# Designing a minibinder for a DUF4873 protein

A tryptophan sits on a loop of our target, a DUF4873 domain-containing protein from Actinomycetes. Its broad ring and the proline beside it offer a nonpolar surface among charged neighbours, and this is where a 90-residue minibinder is modelled to dock.

The target sequence: MSDDDEGYRGPAELVVDGETLAVEVLLDARHEPFDGRMHWSGRVLAHPRLTELLGTGGGRAEVRTPGHSAVGALSEPDPWDRFRITGTGPPPFPLDDPPPPASD

The starting binder: SDYYEVLLPRKGRNSIVFTMKVEEVGGVILPEILNAKVIPSANAKGPKESYEAAFNYLVDIFKDATSEQIRDFLRKQRENGLLRRLPKLQ

A model of the two together, with the target as the first chain:
Amino acid sequence: MSDDDEGYRGPAELVVDGETLAVEVLLDARHEPFDGRMHWSGRVLAHPRLTELLGTGGGRAEVRTPGHSAVGALSEPDPWDRFRITGTGPPPFPLDDPPPPASD
Amino acid sequence: SDYYEVLLPRKGRNSIVFTMKVEEVGGVILPEILNAKVIPSANAKGPKESYEAAFNYLVDIFKDATSEQIRDFLRKQRENGLLRRLPKLQ
């Protein structure tokens, strides 16, 4: 575990199909040189209601963590019933903070 | 290291048959995806995925899997008749 990763592992709210679900997510973000944008991706850990809503399909979902949100695309669950989620632009979690100004 | 041929059914997508090398070092499972083939399914939507897309999917799902998840996966595939241990690769 590293405090300076450009990732997020932990609780989130997932808004999908008009419902808000409490989930756990494993997300990473990176800047892609080919288009100059942030890209973020990862997995939403297994949640029975999410599986019920999506079935074999996917869809758009908003991911919310404290102070951050972004819309991503949910797709193909894996063998552990984790749905993949991907997006572009600012990720739905904090990136590394800048160092504090001055003093120490 | 052990080598397995694995069939992975997917909901709404074509199934994938792949070879997985499994090595354990200090209690940690180190999987390696060696190849993949896409097996058509009547329920799948859209065009057949490329080898690269199927391979990338497999790498993605295993990269964040814990050793226990990998062991459970192999156990479940074996129980369902979807896994075959290979004697060796040439």

That tryptophan is the target's W80. The starting binder surrounds it with F62 from helix 1, A65 from the following loop, and Q69 and F73 from helix 2. Nearby target strands carry the acidic D28, E76 and D78 and the basic R43, R82 and R84.

All structures and binding effects here come from computation, not from experiment. Each mutant is built from and compared with the reference, meaning the best design so far.

## Helix 1 and the target's strands

The first mutant combines D64->W with L89->Q and is predicted to bind more tightly. In binder helix 1, D64 offers only a backbone hydrogen bond to the target's R82. Tryptophan keeps that bond and lays its ring across target L26, L27, D28, G42 and R43, while binder Q69 gains a hydrogen bond to R82. Glycine has no side chain, so G42 plausibly leaves room for a large ring.

Binder loop position 89 makes no lasting contact in either form. That points to W64 as the likelier cause, though neither mutation is tested alone. Both enter the reference.

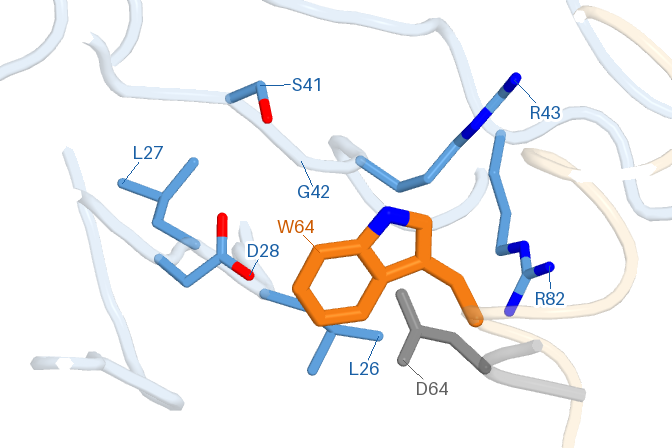
D64->W, with the old side chain in gray, the new one in orange, and target residues including L26, D28, G42 and R43 in blue. Dashes in these pictures mark polar contacts in a single prediction; a bond that most other predictions lack is treated as absent in the text.

Pairing Y57->K with A65->V gives a predicted loss. In helix 1, binder Y57 rests against target E76 and hydrogen-bonds to the backbone of target P77, whereas lysine forms a salt bridge with E76. Valine in the binder's loop still touches target W80, but binder Q69 loses its bond to R82. Either mutation could be responsible, and the reference stays.

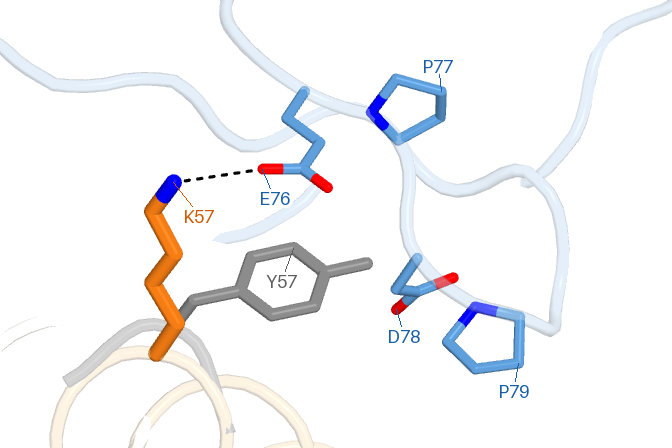
Y57->K beside target E76, P77, D78 and P79.

With K11->F and Y57->N, the modelled interaction gets much weaker. In the reference, binder loop residue K11 leans on target T56, and Y57 reaches target E76 and P77. Asparagine may be too short to do the same, but the mutant cannot be placed reliably, so its contacts are unknown.

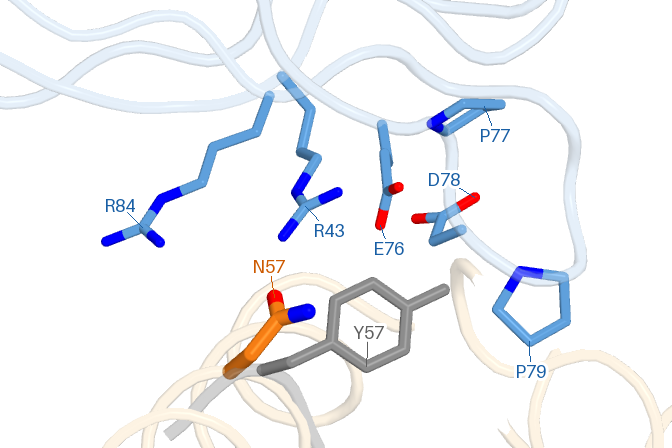
Y57->N with target R43, E76 to P79, and R84.

## Around the tryptophan loop and its neighbouring strands

The mutant carrying L8->P and I70->D underperforms badly in silico. Binder L8, in strand 1, lies against target P79, and I70, in helix 2, just grazes target W80. No dependable binding arrangement emerges for the mutant. Proline can disrupt a strand and aspartate is costly to bury, so the damage may be to the binder's own fold.

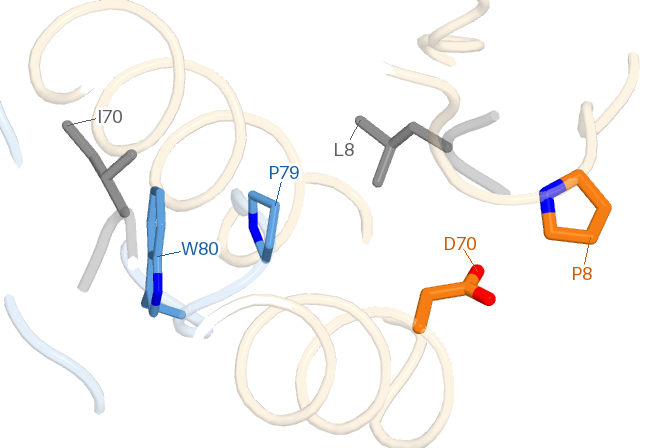
L8->P and I70->D near target P79 and W80, with the mutant laid onto the reference's pose.

I61->A together with W64->D brings a large predicted loss. Both helix 1 positions keep their backbone hydrogen bonds to target R82. However, alanine gives up isoleucine's packing against target D78 and P79, and aspartate gives up the whole patch under the tryptophan ring. Binder K63 also loses a salt bridge to target D28. The backbone bonds apparently cannot make up for the missing side-chain contacts.

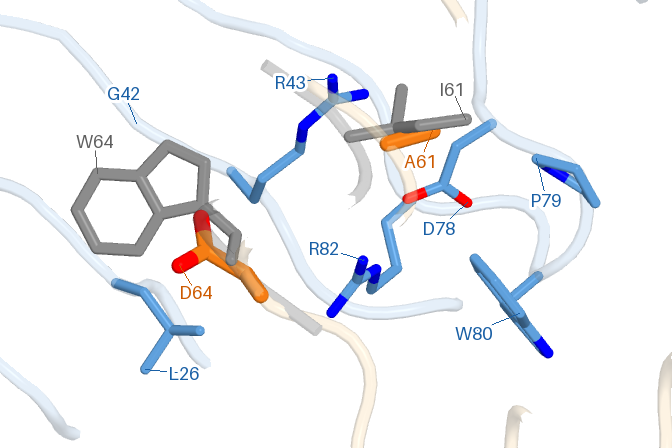
W64->D and I61->A opposite target residues including L26, G42, D78, P79 and R82.

On its own, K63->I is predicted to bind more weakly. The lysine, in binder helix 1, pairs with target D28, while isoleucine finds no stable partner. Because this is a single mutation, it suggests that a positive charge within reach of D28 is useful.

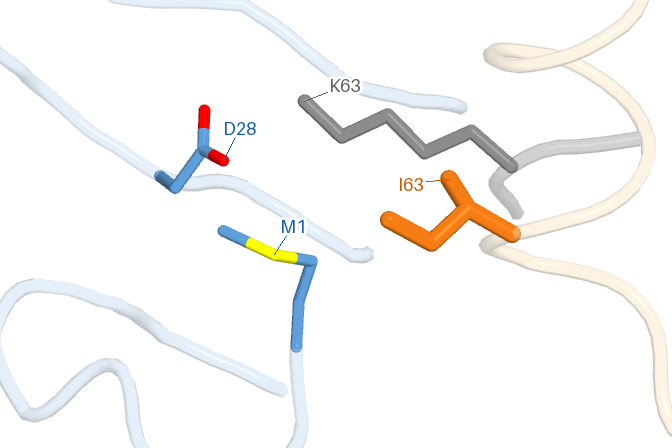
K63->I with target M1 and D28.

I70->M also underperforms in silico. Isoleucine's glancing touch on target W80 disappears with methionine. So small a contact hardly explains the result, and the branched side chain may matter more for holding binder helix 2 in place.

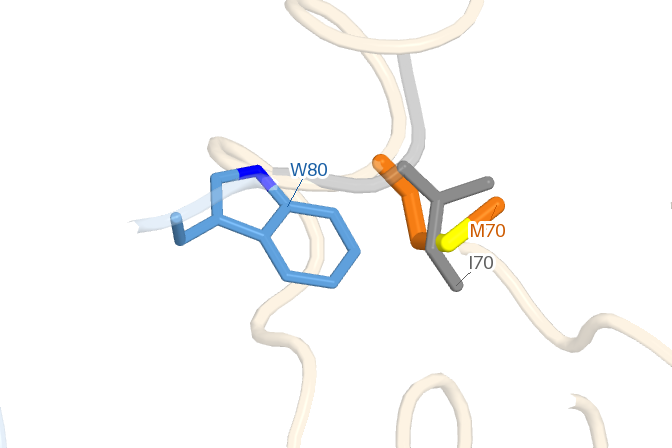
I70->M next to target W80.

Combining R13->K with W64->D makes the modelled interaction far weaker. In the binder's loop, lysine preserves arginine's contact with target E76 and forms a salt bridge to it. D64 pairs with target R9 and touches L26, but loses the rest of the tryptophan's contacts. Binder L8 also leaves target P79, and binder Q69 loses its bond to R82. The new charge pairs seem a poor exchange for broad packing, although the two mutations are not separated.

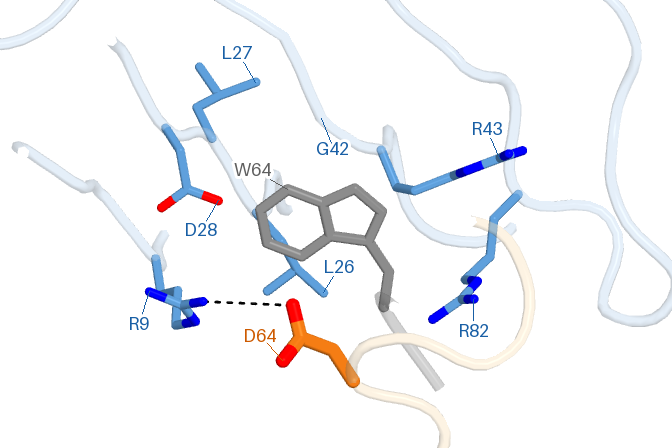
W64->D among target residues including R9, L26, D28 and R82.

The single mutation I61->F produces a large predicted loss. Binder I61 fits against target D78 and P79, and with phenylalanine there is no trustworthy docked structure. Both residues are hydrophobic, so shape is the probable issue: a rigid ring may not fit between helix 1 and the target.

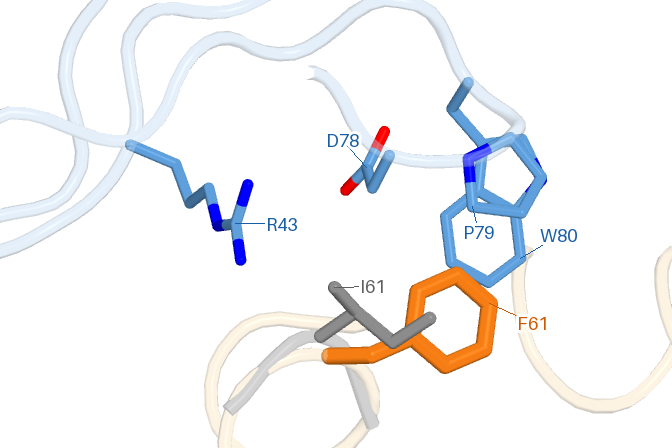
I61->F facing target R43, D78, P79 and W80.

## Along the face of helix 1

A mutant with G26->D and Y57->K outperforms the reference in silico. Binder loop position 26 has no persistent target contact before or after. K57 again trades tyrosine's packing and hydrogen bond for a salt bridge to target E76, and binder L8 slips away from target P79.

Lysine is a natural partner for this acidic spot, yet the same mutation lost ground when paired with A65->V. Perhaps valine was the burden there, or binder D26 helps indirectly here. Both G26->D and Y57->K are carried forward.

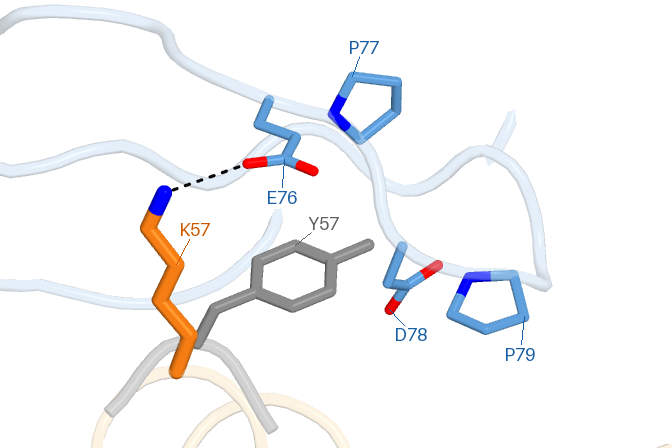
Y57->K alongside target E76 to P79.

Next, W64->D with Q69->E is predicted to bind far more weakly. Binder W64 now covers target R9 as well as its earlier patch, while Q69, in helix 2, rests on target W80 and hydrogen-bonds to both W80 and R82. The mutant has no reliable placement. Every mutant that restores D64 has fared poorly, which casts suspicion on losing the ring, but the effect of E69 remains unknown.

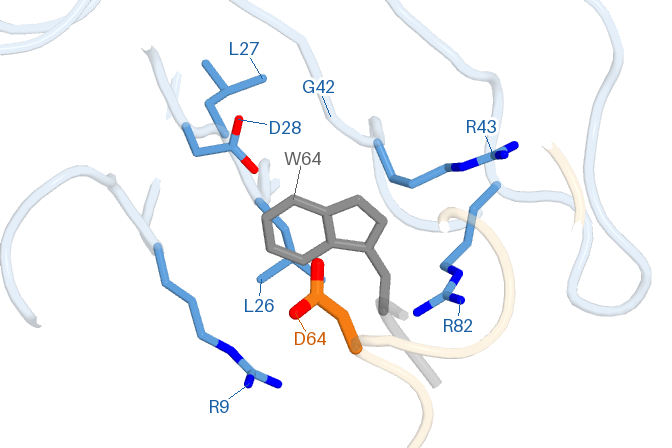
W64->D with target R9, L26 to D28, G42, R43 and R82.

F62->M yields a predicted gain. Phenylalanine in binder helix 1 touches target W80, whereas methionine has no consistent target contact, so the contacts do not explain the improvement. A flexible side chain might let its neighbours settle more comfortably around W80. M62 joins the reference.

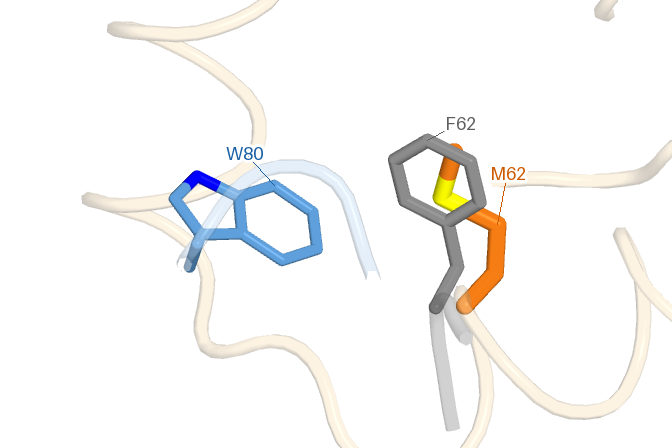
F62->M near target W80.

With W64->Y, the modelled interaction becomes much weaker. Tyrosine still meets target L26, G42 and R43 and keeps the backbone bond to R82. It even adds hydrogen bonds to target D28 and the backbone of S41, and binder I61 recovers a backbone bond to R82. What goes missing is packing against target R9, L27 and D28. This isolated change suggests that the area of tryptophan's double ring matters more than extra hydrogen bonds, which must compete with water.

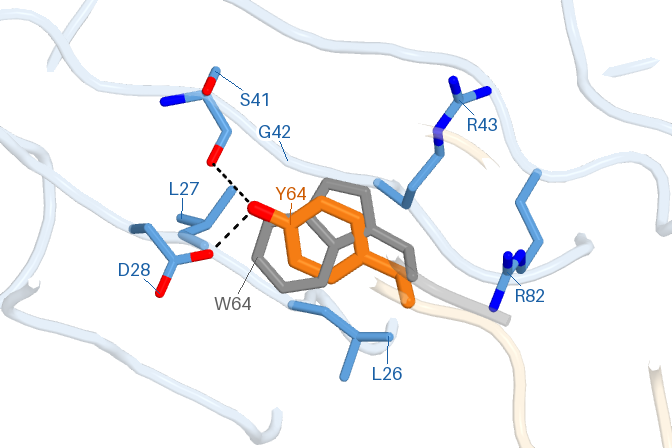
W64->Y against target residues including L26, D28, S41 and R43.

## The binder's loops and their neighbours

L8->I plus A65->G leads to a steep predicted loss. In this reference, binder strand residue L8 only brushes target P79, while loop residue A65 sits against target W80. The mutant's position on the target is uncertain. Glycine removes the contacting methyl group and may loosen the turn between the helices, though isoleucine could also disturb the binder's interior.

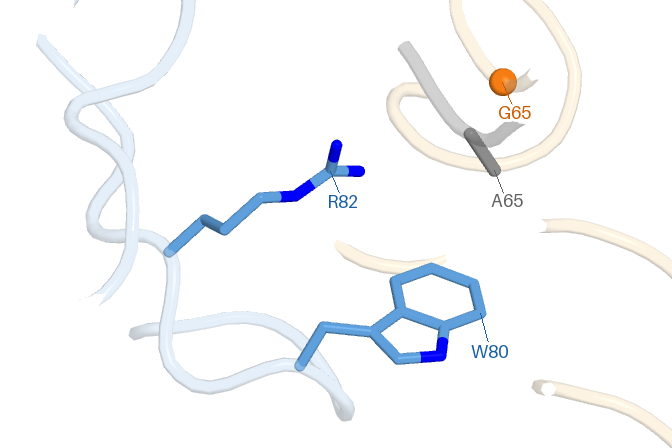
A65->G near target W80 and R82, with the mutant laid onto the reference's pose.

The pair R10->I and D60->E underperforms by a wide margin in silico. Binder loop residue R10 lies along target E76 and forms a salt bridge with it, and isoleucine does neither. In helix 1, binder D60 pairs with both R43 and R84 of the target, while the longer glutamate keeps the R43 bridge but merely touches R84. Binder R13 also loses a hydrogen bond to the backbone of target T56. Poorer charge pairing is a plausible cause, at either site or both.

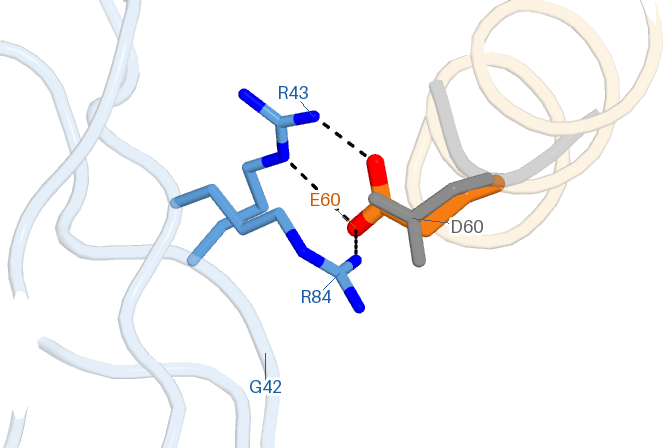
D60->E with target G42, R43 and R84.

Introducing I61->P and A65->Y weakens the modelled interaction greatly. Binder I61 now spans target D78, P79 and W80, and A65 also nestles against W80. No credible complex is found for the mutant. Proline may distort helix 1, and tyrosine may crowd a space suited to alanine.

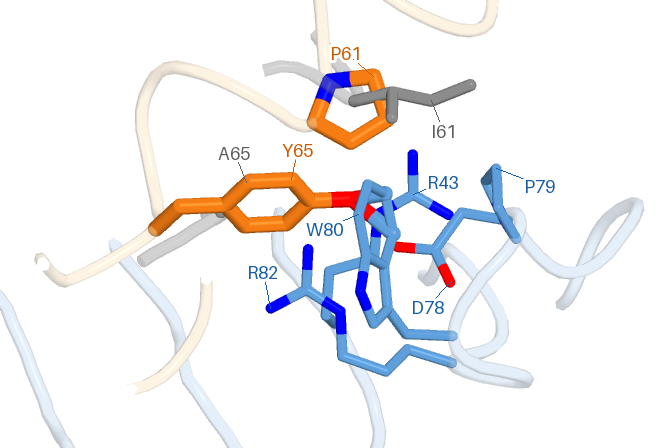
I61->P and A65->Y around target residues including D78, P79 and W80.

## Helix 2 at the tryptophan loop

F73->A is predicted to bind much more weakly. The binder's phenylalanine presses against both P79 and W80 of the target, while alanine scarcely reaches W80. Binder Q69 also loses its backbone hydrogen bond to W80. Aromatic rings pack well against proline and tryptophan, so F73 probably both covers this loop and steadies nearby contacts.

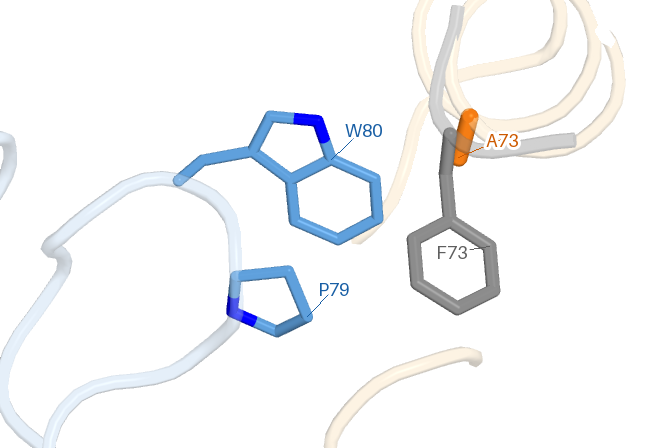
F73->A opposite target P79 and W80.

## The whole interface

The best design carries G26->D, Y57->K, F62->M, D64->W and L89->Q, and is predicted to bind far more tightly than the starting binder.

Its sequence: SDYYEVLLPRKGRNSIVFTMKVEEVDGVILPEILNAKVIPSANAKGPKESYEAAFNKLVDIMKWATSEQIRDFLRKQRENGLLRRLPKQQ

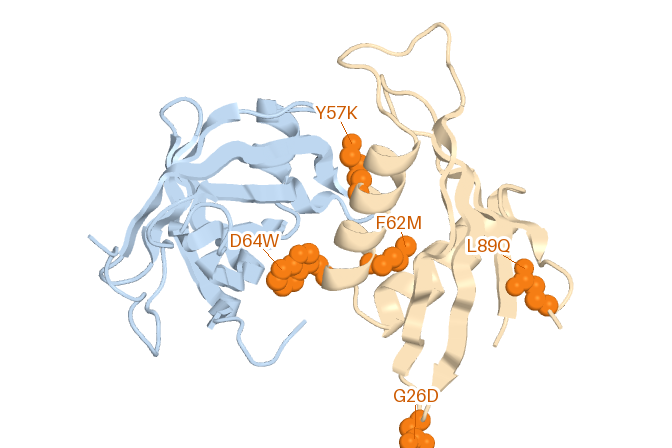
The final complex, with the target in pale blue, the binder in pale orange, and side chains that differ from the start as orange spheres.

The predictions favor a binder that packs against two neighbouring surfaces. Over the target's strands, around L26 to D28 and G42, they favor tryptophan at binder position 64, where even tyrosine falls far short. Around target P79 and W80, they favor a branched aliphatic residue at binder position 61 and an aromatic ring at 73, supported by isoleucine at 70 and methionine in place of phenylalanine at 62. The binder's small A65 and hydrogen-bonding Q69 complete this region, though both were changed only in double mutants.

Around that packing, the favored design matches the target's charges. Binder R10, R13 and K57 meet target E76, binder D60 meets target R43 and R84, and binder K63 meets target D28. Of these, only K63 was tested alone.

The predictions argue against shrinking binder W64 or F73, putting a bulky ring at 61, or removing the charge at 63. More tentatively, they discourage proline in the binder's strand or helix and any change of size at 65. Added polar contacts at position 64 never make up for the lost tryptophan in these models, so its broad packing is the feature to preserve.